Editing a minibinder against a Planktothricoides SH3b domain-containing protein

The target was an SH3b domain-containing protein from Planktothricoides.

Target sequence: MLRNIFAIAISSAITTTSFGVHAQPQPDNRGNFRNVNWQSWRVVDRDPNGLNCRQGPGTNYNILRRFRFLTQIAPVSSREVKLDKDRDPWVEVIVDNNQSCFVRSHSAFILPSWDFYQQN

Starting binder sequence: DEEDRRLLKAEFLKGVRGFKETKNVSFFKFYARVMLQLMTEEIYKELLEASKKISPEAAEILKEVYKSQ

Predicted complex (target, then binder):
């Protein structure tokens, strides 16, 4: 009885540290983001036609839309990558109300944003 | 093109303020490395001076990364 009460109180005190607030995703040594558990991202692809966002994880999927340079985007709630046939990661991002599409999860195309609650 | 320049500068300075709050040097070096490839030397010099006003430590890191590229 007494031991359980102390454990609960100790657990509550230990929860003051949040690694999620300070742990921005970093890419691997090939530039891929395999962890996309971050609320907000920026498009850094300078292609004048924009960053392709596709129906699925891979260049073999149709393009649904393109994002302009420095557009702020957010992963869908799962915040997971999906691999294409070459084992390269793609992240599903929110487009509008009920739409999503996939962008390549690589530092040539996207970066974590510090300003991830300012969309709209 | 001028709008892109303005947006790029604003986005970078948000990163400098984020570094001031988090002190995550490893991430900021990576962030600076990518962002510097998106800017001209003129923009870099402007952002260095602005960064000094926000975080002198971030400005020193930015210089270090710029010299390495």

Nothing was measured in a lab: every structure was predicted, and each effect was judged from the computed interface.

The first mutant, Q37G, left predicted affinity about the same. Position 37, in the binder's second helix, had no stable contact with the target as either glutamine or glycine. Elsewhere, binder Glu21 gained contact with target Tyr117, while binder Ser26 lost its hydrogen bond to target Gln26 and binder Phe27 drew away from target Pro112. The starting design remained the current lead.

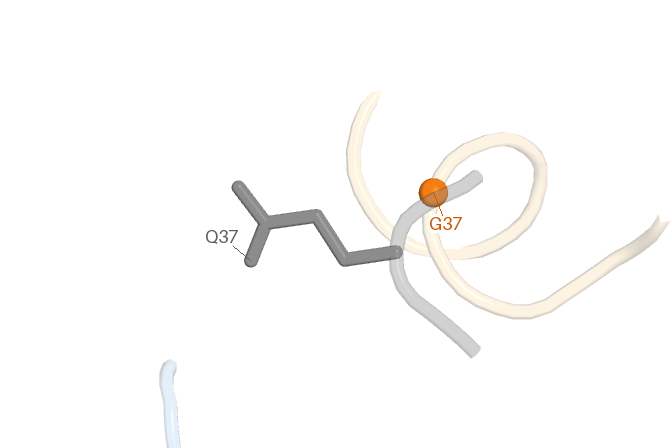
Q37G, with the old side chain gray and the new one orange; target residues, blue in close-ups, are too distant to appear here. Each close-up shows one of several predicted models, with close polar atoms joined by dashes; the text follows the consensus of the predictions, so the two can differ.

L8K, in the binder's first helix, was predicted to diminish binding. Leu8 had rested against target Leu70, and with lysine there the binder could not be placed reliably. A flexible, charged side chain was probably a poor substitute in this pairing of leucines, and the edit was dropped.

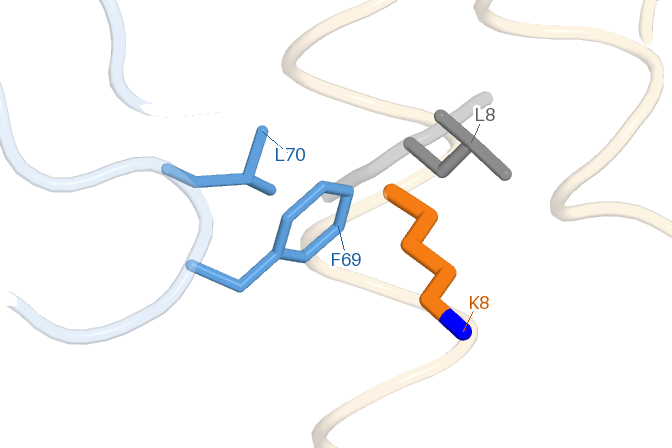
L8K beside target Phe69 and Leu70.

With F19P, predicted affinity decreased. Binder Phe19, in the first helix, had only grazed target Trp114, yet the mutant had no dependable bound arrangement. Proline lacks the backbone hydrogen that helps hold a helix together, so the cost may have come from disturbing the binder's fold. Phe19 stayed.

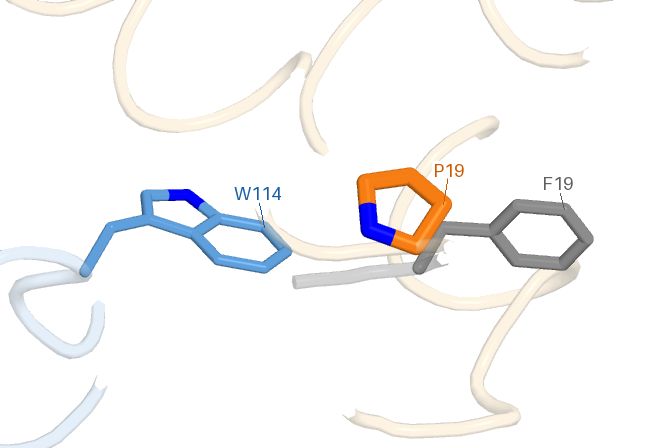
F19P near target Trp114.

Y31W was predicted to boost binding greatly and became the current lead. From the binder's second helix, Tyr31 had lain against target Leu111 and Trp114. Tryptophan kept those partners, although binder Lys14 lost its packing against target Asp115. The larger ring system probably covered the same hydrophobic patch more fully, showing how an edit can help without reaching new residues.

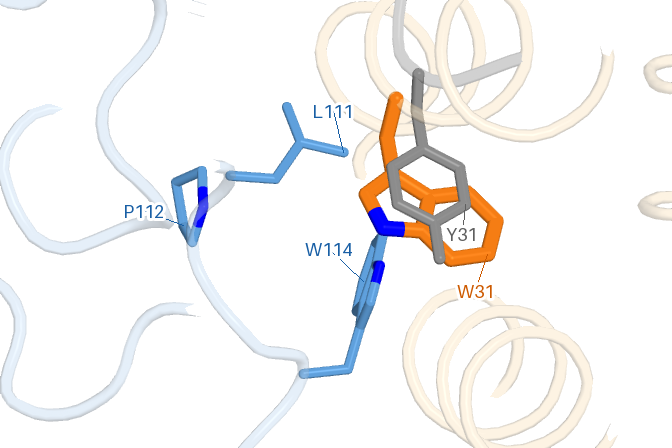
Y31W with target Leu111, Pro112 and Trp114.

At the same position, W31I sharply decreased predicted affinity. Where binder Trp31 had covered target Leu111 and Trp114, isoleucine yielded no trustworthy complex. Isoleucine is hydrophobic too, but short and branched, which suggests that this patch favored a broad aromatic face. Trp31 was retained.

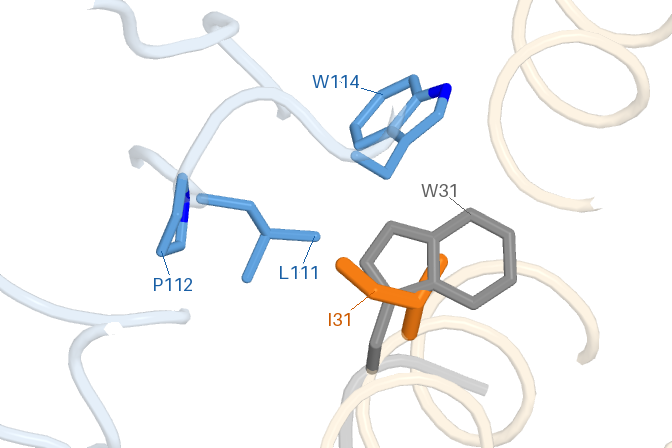
W31I alongside target Leu111, Pro112 and Trp114.

The mutant F30L was predicted to diminish binding substantially and was set aside. Binder Phe30, in the second helix, had touched target Pro27, Phe33, Ser107 and Leu111, of which leucine kept only Pro27. Hydrogen bonds from binder Glu11 to target Ser113 and from binder Ser26 to target Gln26 also disappeared. The phenyl ring apparently bridged a surface that leucine could not span.

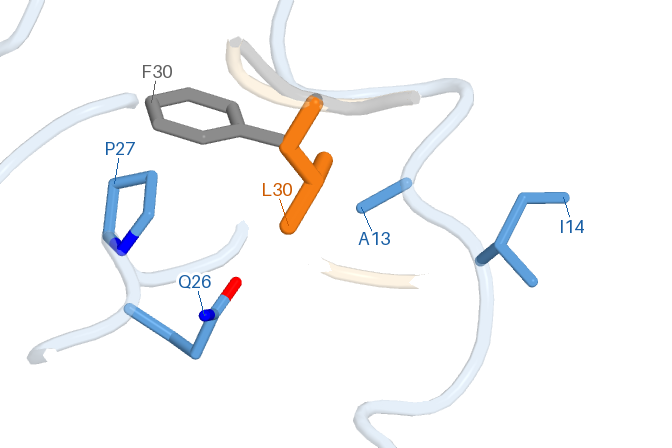
F30L, with the old binder overlaid on the new pose, near target Ala13, Ile14, Gln26 and Pro27.

A32T increased predicted affinity and joined Y31W in the current lead. Neither alanine nor threonine at this site in the binder's second helix made a lasting contact with the target, and the hydrogen bond from binder Glu11 to target Ser113 was lost. The contacts did not explain the gain.

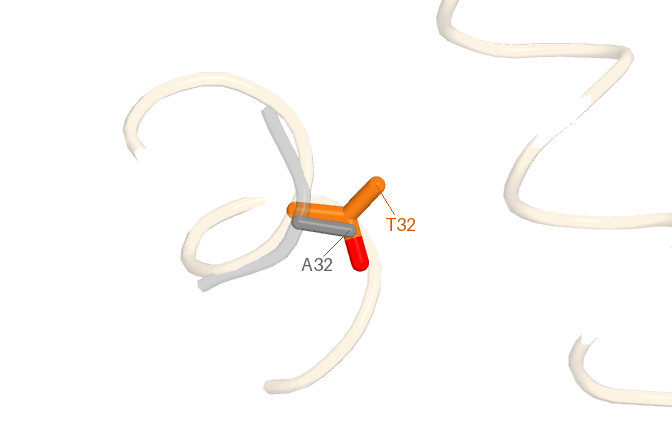
A32T, with no target residue near enough to show.

For L7P, a large decrease in affinity was predicted. Binder Leu7 had only brushed target Leu70, but with proline the binder's placement became uncertain. Losing so light a contact seems a less likely cause than distortion of the first helix, which also carried binder Leu8 and Glu11. The current lead was unchanged.

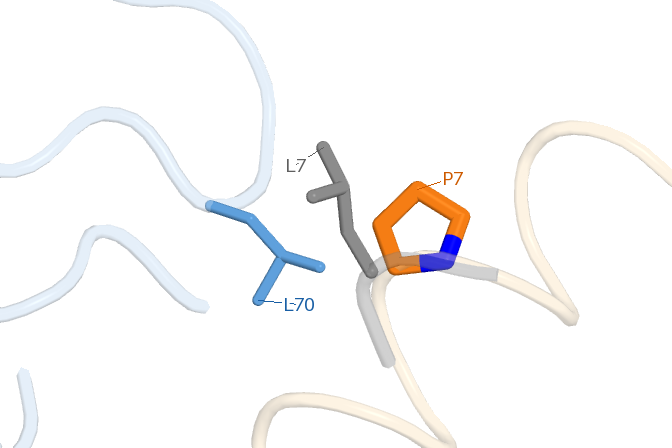
L7P next to target Leu70.

F27L was predicted to diminish binding severely. In the binder's second helix, Phe27 had nestled among target Gln24, Gln26, Pro112 and Trp114, linking stretches far apart in the target's sequence. The leucine mutant gave no reliable complex, perhaps because a smaller side chain without a flat ring could not engage both stretches. Phe27 was kept.

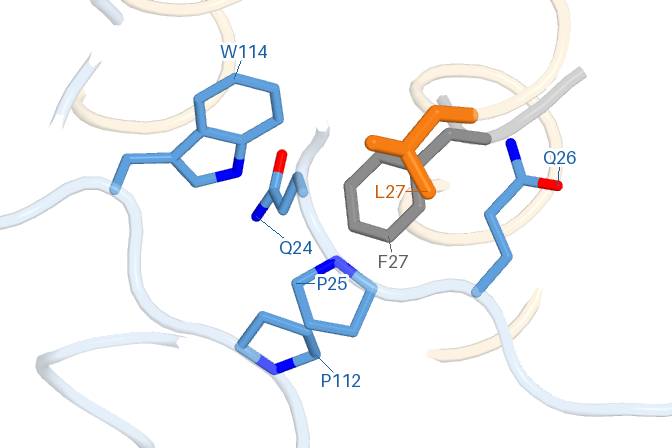
F27L among target Gln24, Pro25, Gln26, Pro112 and Trp114.

L8M brought a steep decrease in predicted affinity and was discarded. Binder Leu8 had sat against target Leu70, whereas the methionine mutant could not be positioned with confidence. Since both lysine and the nonpolar methionine fared poorly here, the contact probably depended on leucine's branched shape as well as its hydrophobicity.

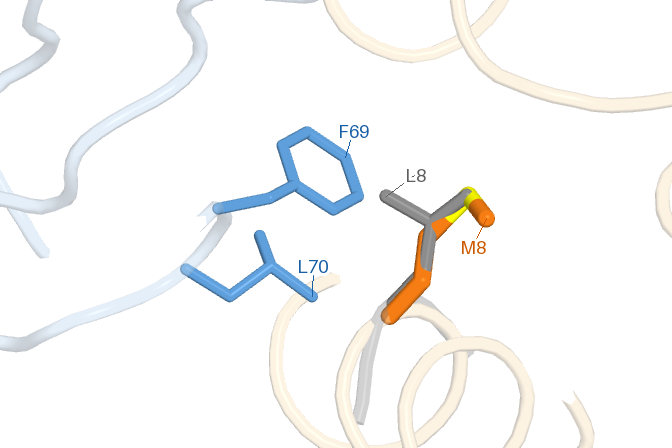
L8M with target Phe69 and Leu70.

With E11M, in the binder's first helix, predicted affinity decreased. Glu11 had both leaned on target Arg42 and formed a salt bridge with it, despite lying near the negative charge of target Asp115. Methionine still touched Arg42 and reached target Leu111, while binder Trp31 gained a hydrogen bond to the backbone of target Pro112. These additions apparently did not repay the lost salt bridge, so Glu11 stayed.

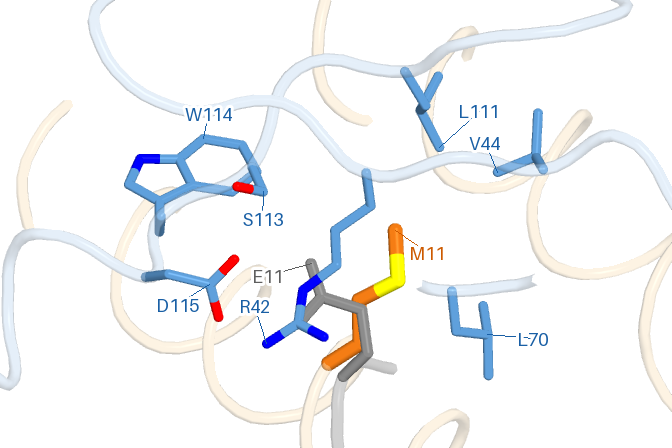
E11M amid target residues including Arg42, Leu111 and Asp115.

E21L was predicted to boost binding. Glu21, in the binder's first helix, had made only glancing contact with target Tyr117, whereas leucine settled against it. A nonpolar side chain likely suited the tyrosine ring better than a carboxylate, which is costly to withdraw from water. The current lead now carried Y31W/A32T/E21L.

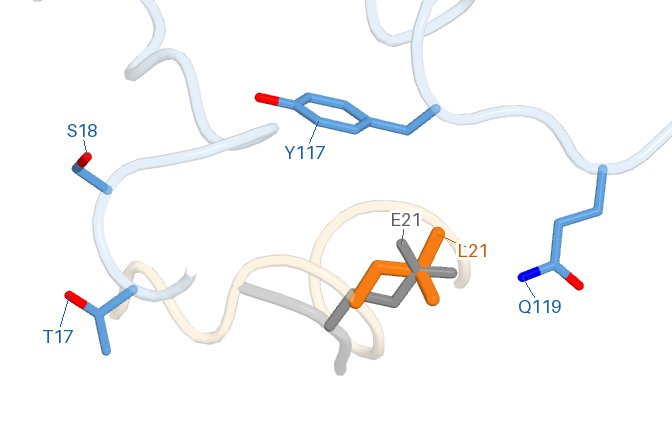
E21L with target Thr17, Ser18, Tyr117 and Gln119.

The edit L21A greatly decreased predicted affinity, and Leu21 was retained. Alanine lost the contact with target Tyr117, supporting the idea that this site needed nonpolar bulk and that removing glutamate's charge was not enough. Hydrogen bonds from binder Arg17 to target Gln118 and from the backbone of binder Phe27 to target Gln26 also vanished, though binder Trp31 gained one to the backbone of target Pro112.

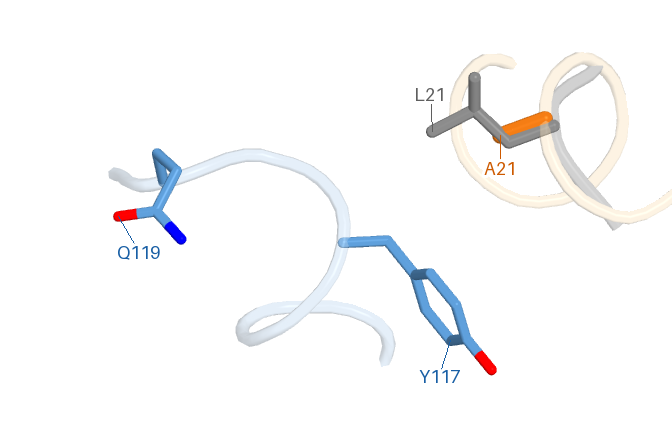
L21A near target Tyr117 and Gln119.

E11R was predicted to diminish binding strongly and was not adopted. It reversed the charge of the binder residue that had paired with target Arg42, and no convincing bound structure emerged. Repulsion between the arginines is a plausible reason, even with the acidic target Asp115 nearby.

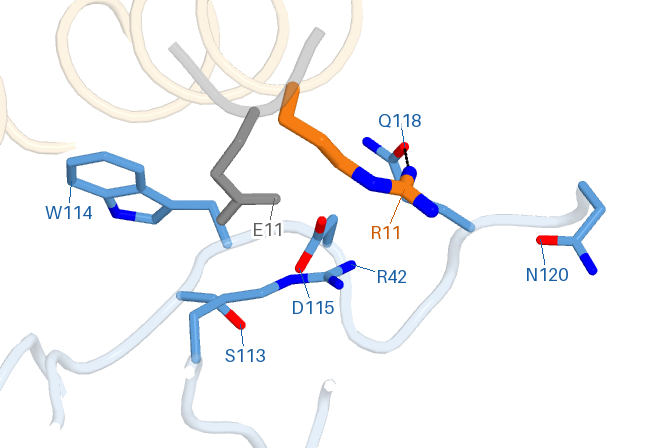
E11R with target residues including Arg42, Asp115 and Gln118.

L7V made little difference to predicted affinity, so the current lead kept Leu7. Valine sat against target Leu70, which leucine had only skimmed. Binder Asp4 also met Leu70, and binder Glu11 gained packing and a hydrogen bond with target Ser113. Meanwhile, binder Lys14 and Arg17 lost hydrogen bonds to target Gln118, and binder Thr22 left target Tyr117. These shifts may have offset one another, and the tolerance of valine fit the idea that proline had harmed the helix.

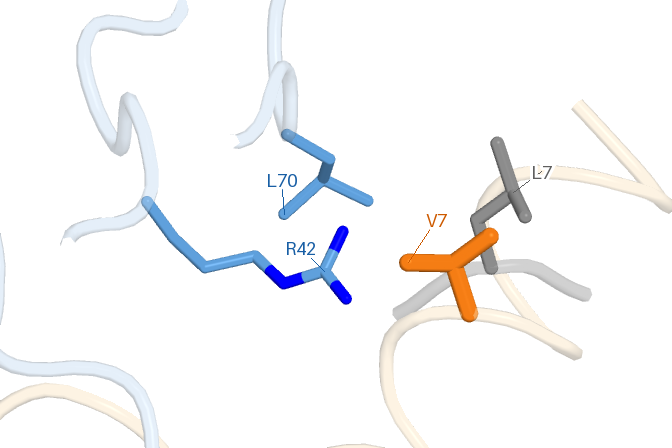
L7V beside target Arg42 and Leu70.

With F27W, predicted affinity decreased sharply, and the edit was dropped. Tryptophan kept binder Phe27's contacts with target Gln24, Gln26, Pro112 and Trp114, but traded packing against target Pro25 for a hydrogen bond to its backbone and lost its own backbone hydrogen bond to Gln26. Elsewhere, binder Glu11 stopped resting on target Arg42, and binder Arg17 and the backbone of binder Lys14 lost hydrogen bonds to target Gln118. New ones formed to target Gln24, Ser113 and Gln118, but the larger ring probably pushed the binder into a poorer overall fit.

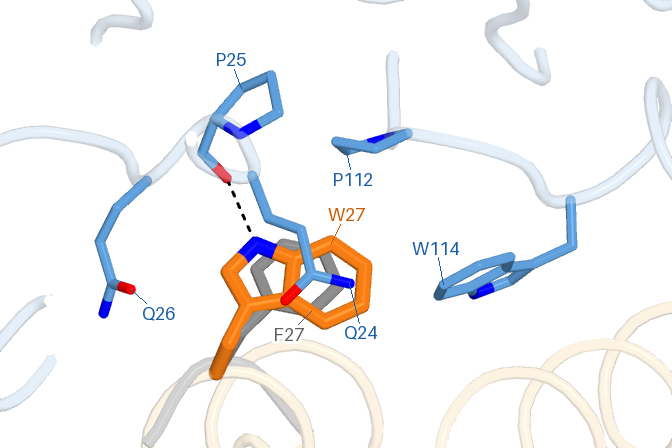
F27W, with the old binder overlaid on the new pose, among target Gln24, Pro25, Gln26, Pro112 and Trp114.

E11Q was predicted to diminish binding by a wide margin and was not kept. Glutamine is close to glutamate in size but cannot form the salt bridge that binder Glu11 made with target Arg42, and the mutant had no well-defined position on the target. This pointed to the negative charge as the important feature. Methionine may have lost less because its nonpolar contacts partly compensated.

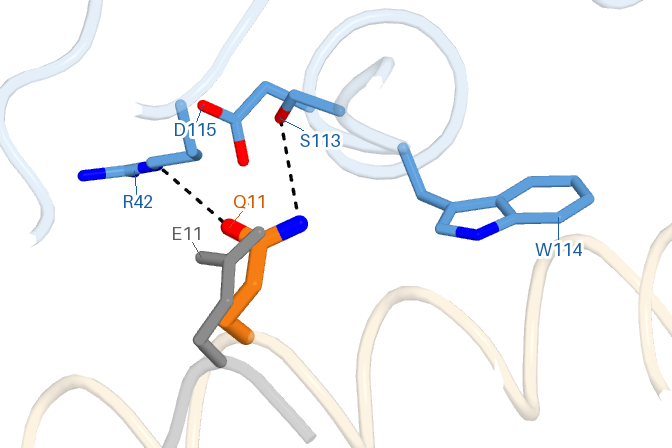
E11Q with target Arg42, Ser113, Trp114 and Asp115.

The best design overall was E21L/Y31W/A32T, with a confidently modelled interface and a large increase in predicted affinity over the start.

Final binder sequence: DEEDRRLLKAEFLKGVRGFKLTKNVSFFKFWTRVMLQLMTEEIYKELLEASKKISPEAAEILKEVYKSQ

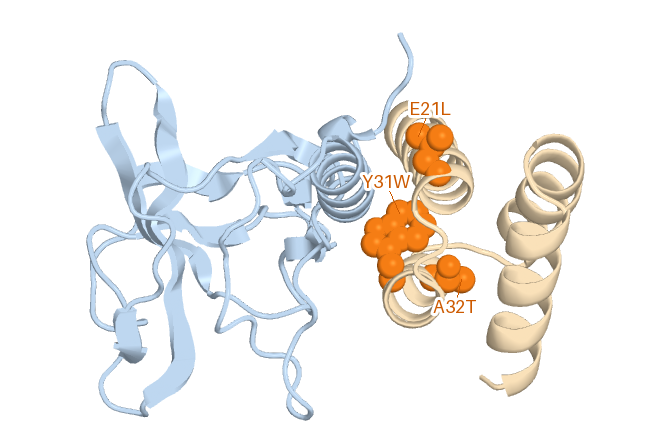
The final complex, with the target pale blue, the binder pale orange and the side chains changed by E21L/Y31W/A32T as orange spheres.

Against this target, the predictions favored aromatic side chains on the binder's second helix, each sized to its site. Position 31 did best with tryptophan against target Leu111 and Trp114. Position 30 preferred phenylalanine across target Pro27, Phe33, Ser107 and Leu111. Position 27 also preferred phenylalanine, between the target's Gln24 to Gln26 stretch and its Pro112 and Trp114, where both a smaller and a larger residue did much worse. Binder Val34, Met35 and Leu38 extended this nonpolar face but were not tested. Threonine was favored over alanine at position 32, for no evident reason at the interface.

On the binder's first helix, the predictions favored leucine at position 8 against target Leu70, glutamate at position 11 opposite target Arg42, and leucine at position 21 against target Tyr117. Salt bridges from binder Asp1 and Asp4 to target Arg68, and from binder Lys14 to target Asp115, were present but untested. Binder positions 7 and 37 were more forgiving, accepting valine and glycine respectively. The changes to avoid, by these predictions, were putting proline in the first helix, removing or reversing the charge at position 11, shrinking position 21, and replacing a well-fitted ring or leucine with a differently shaped residue merely because it was also hydrophobic.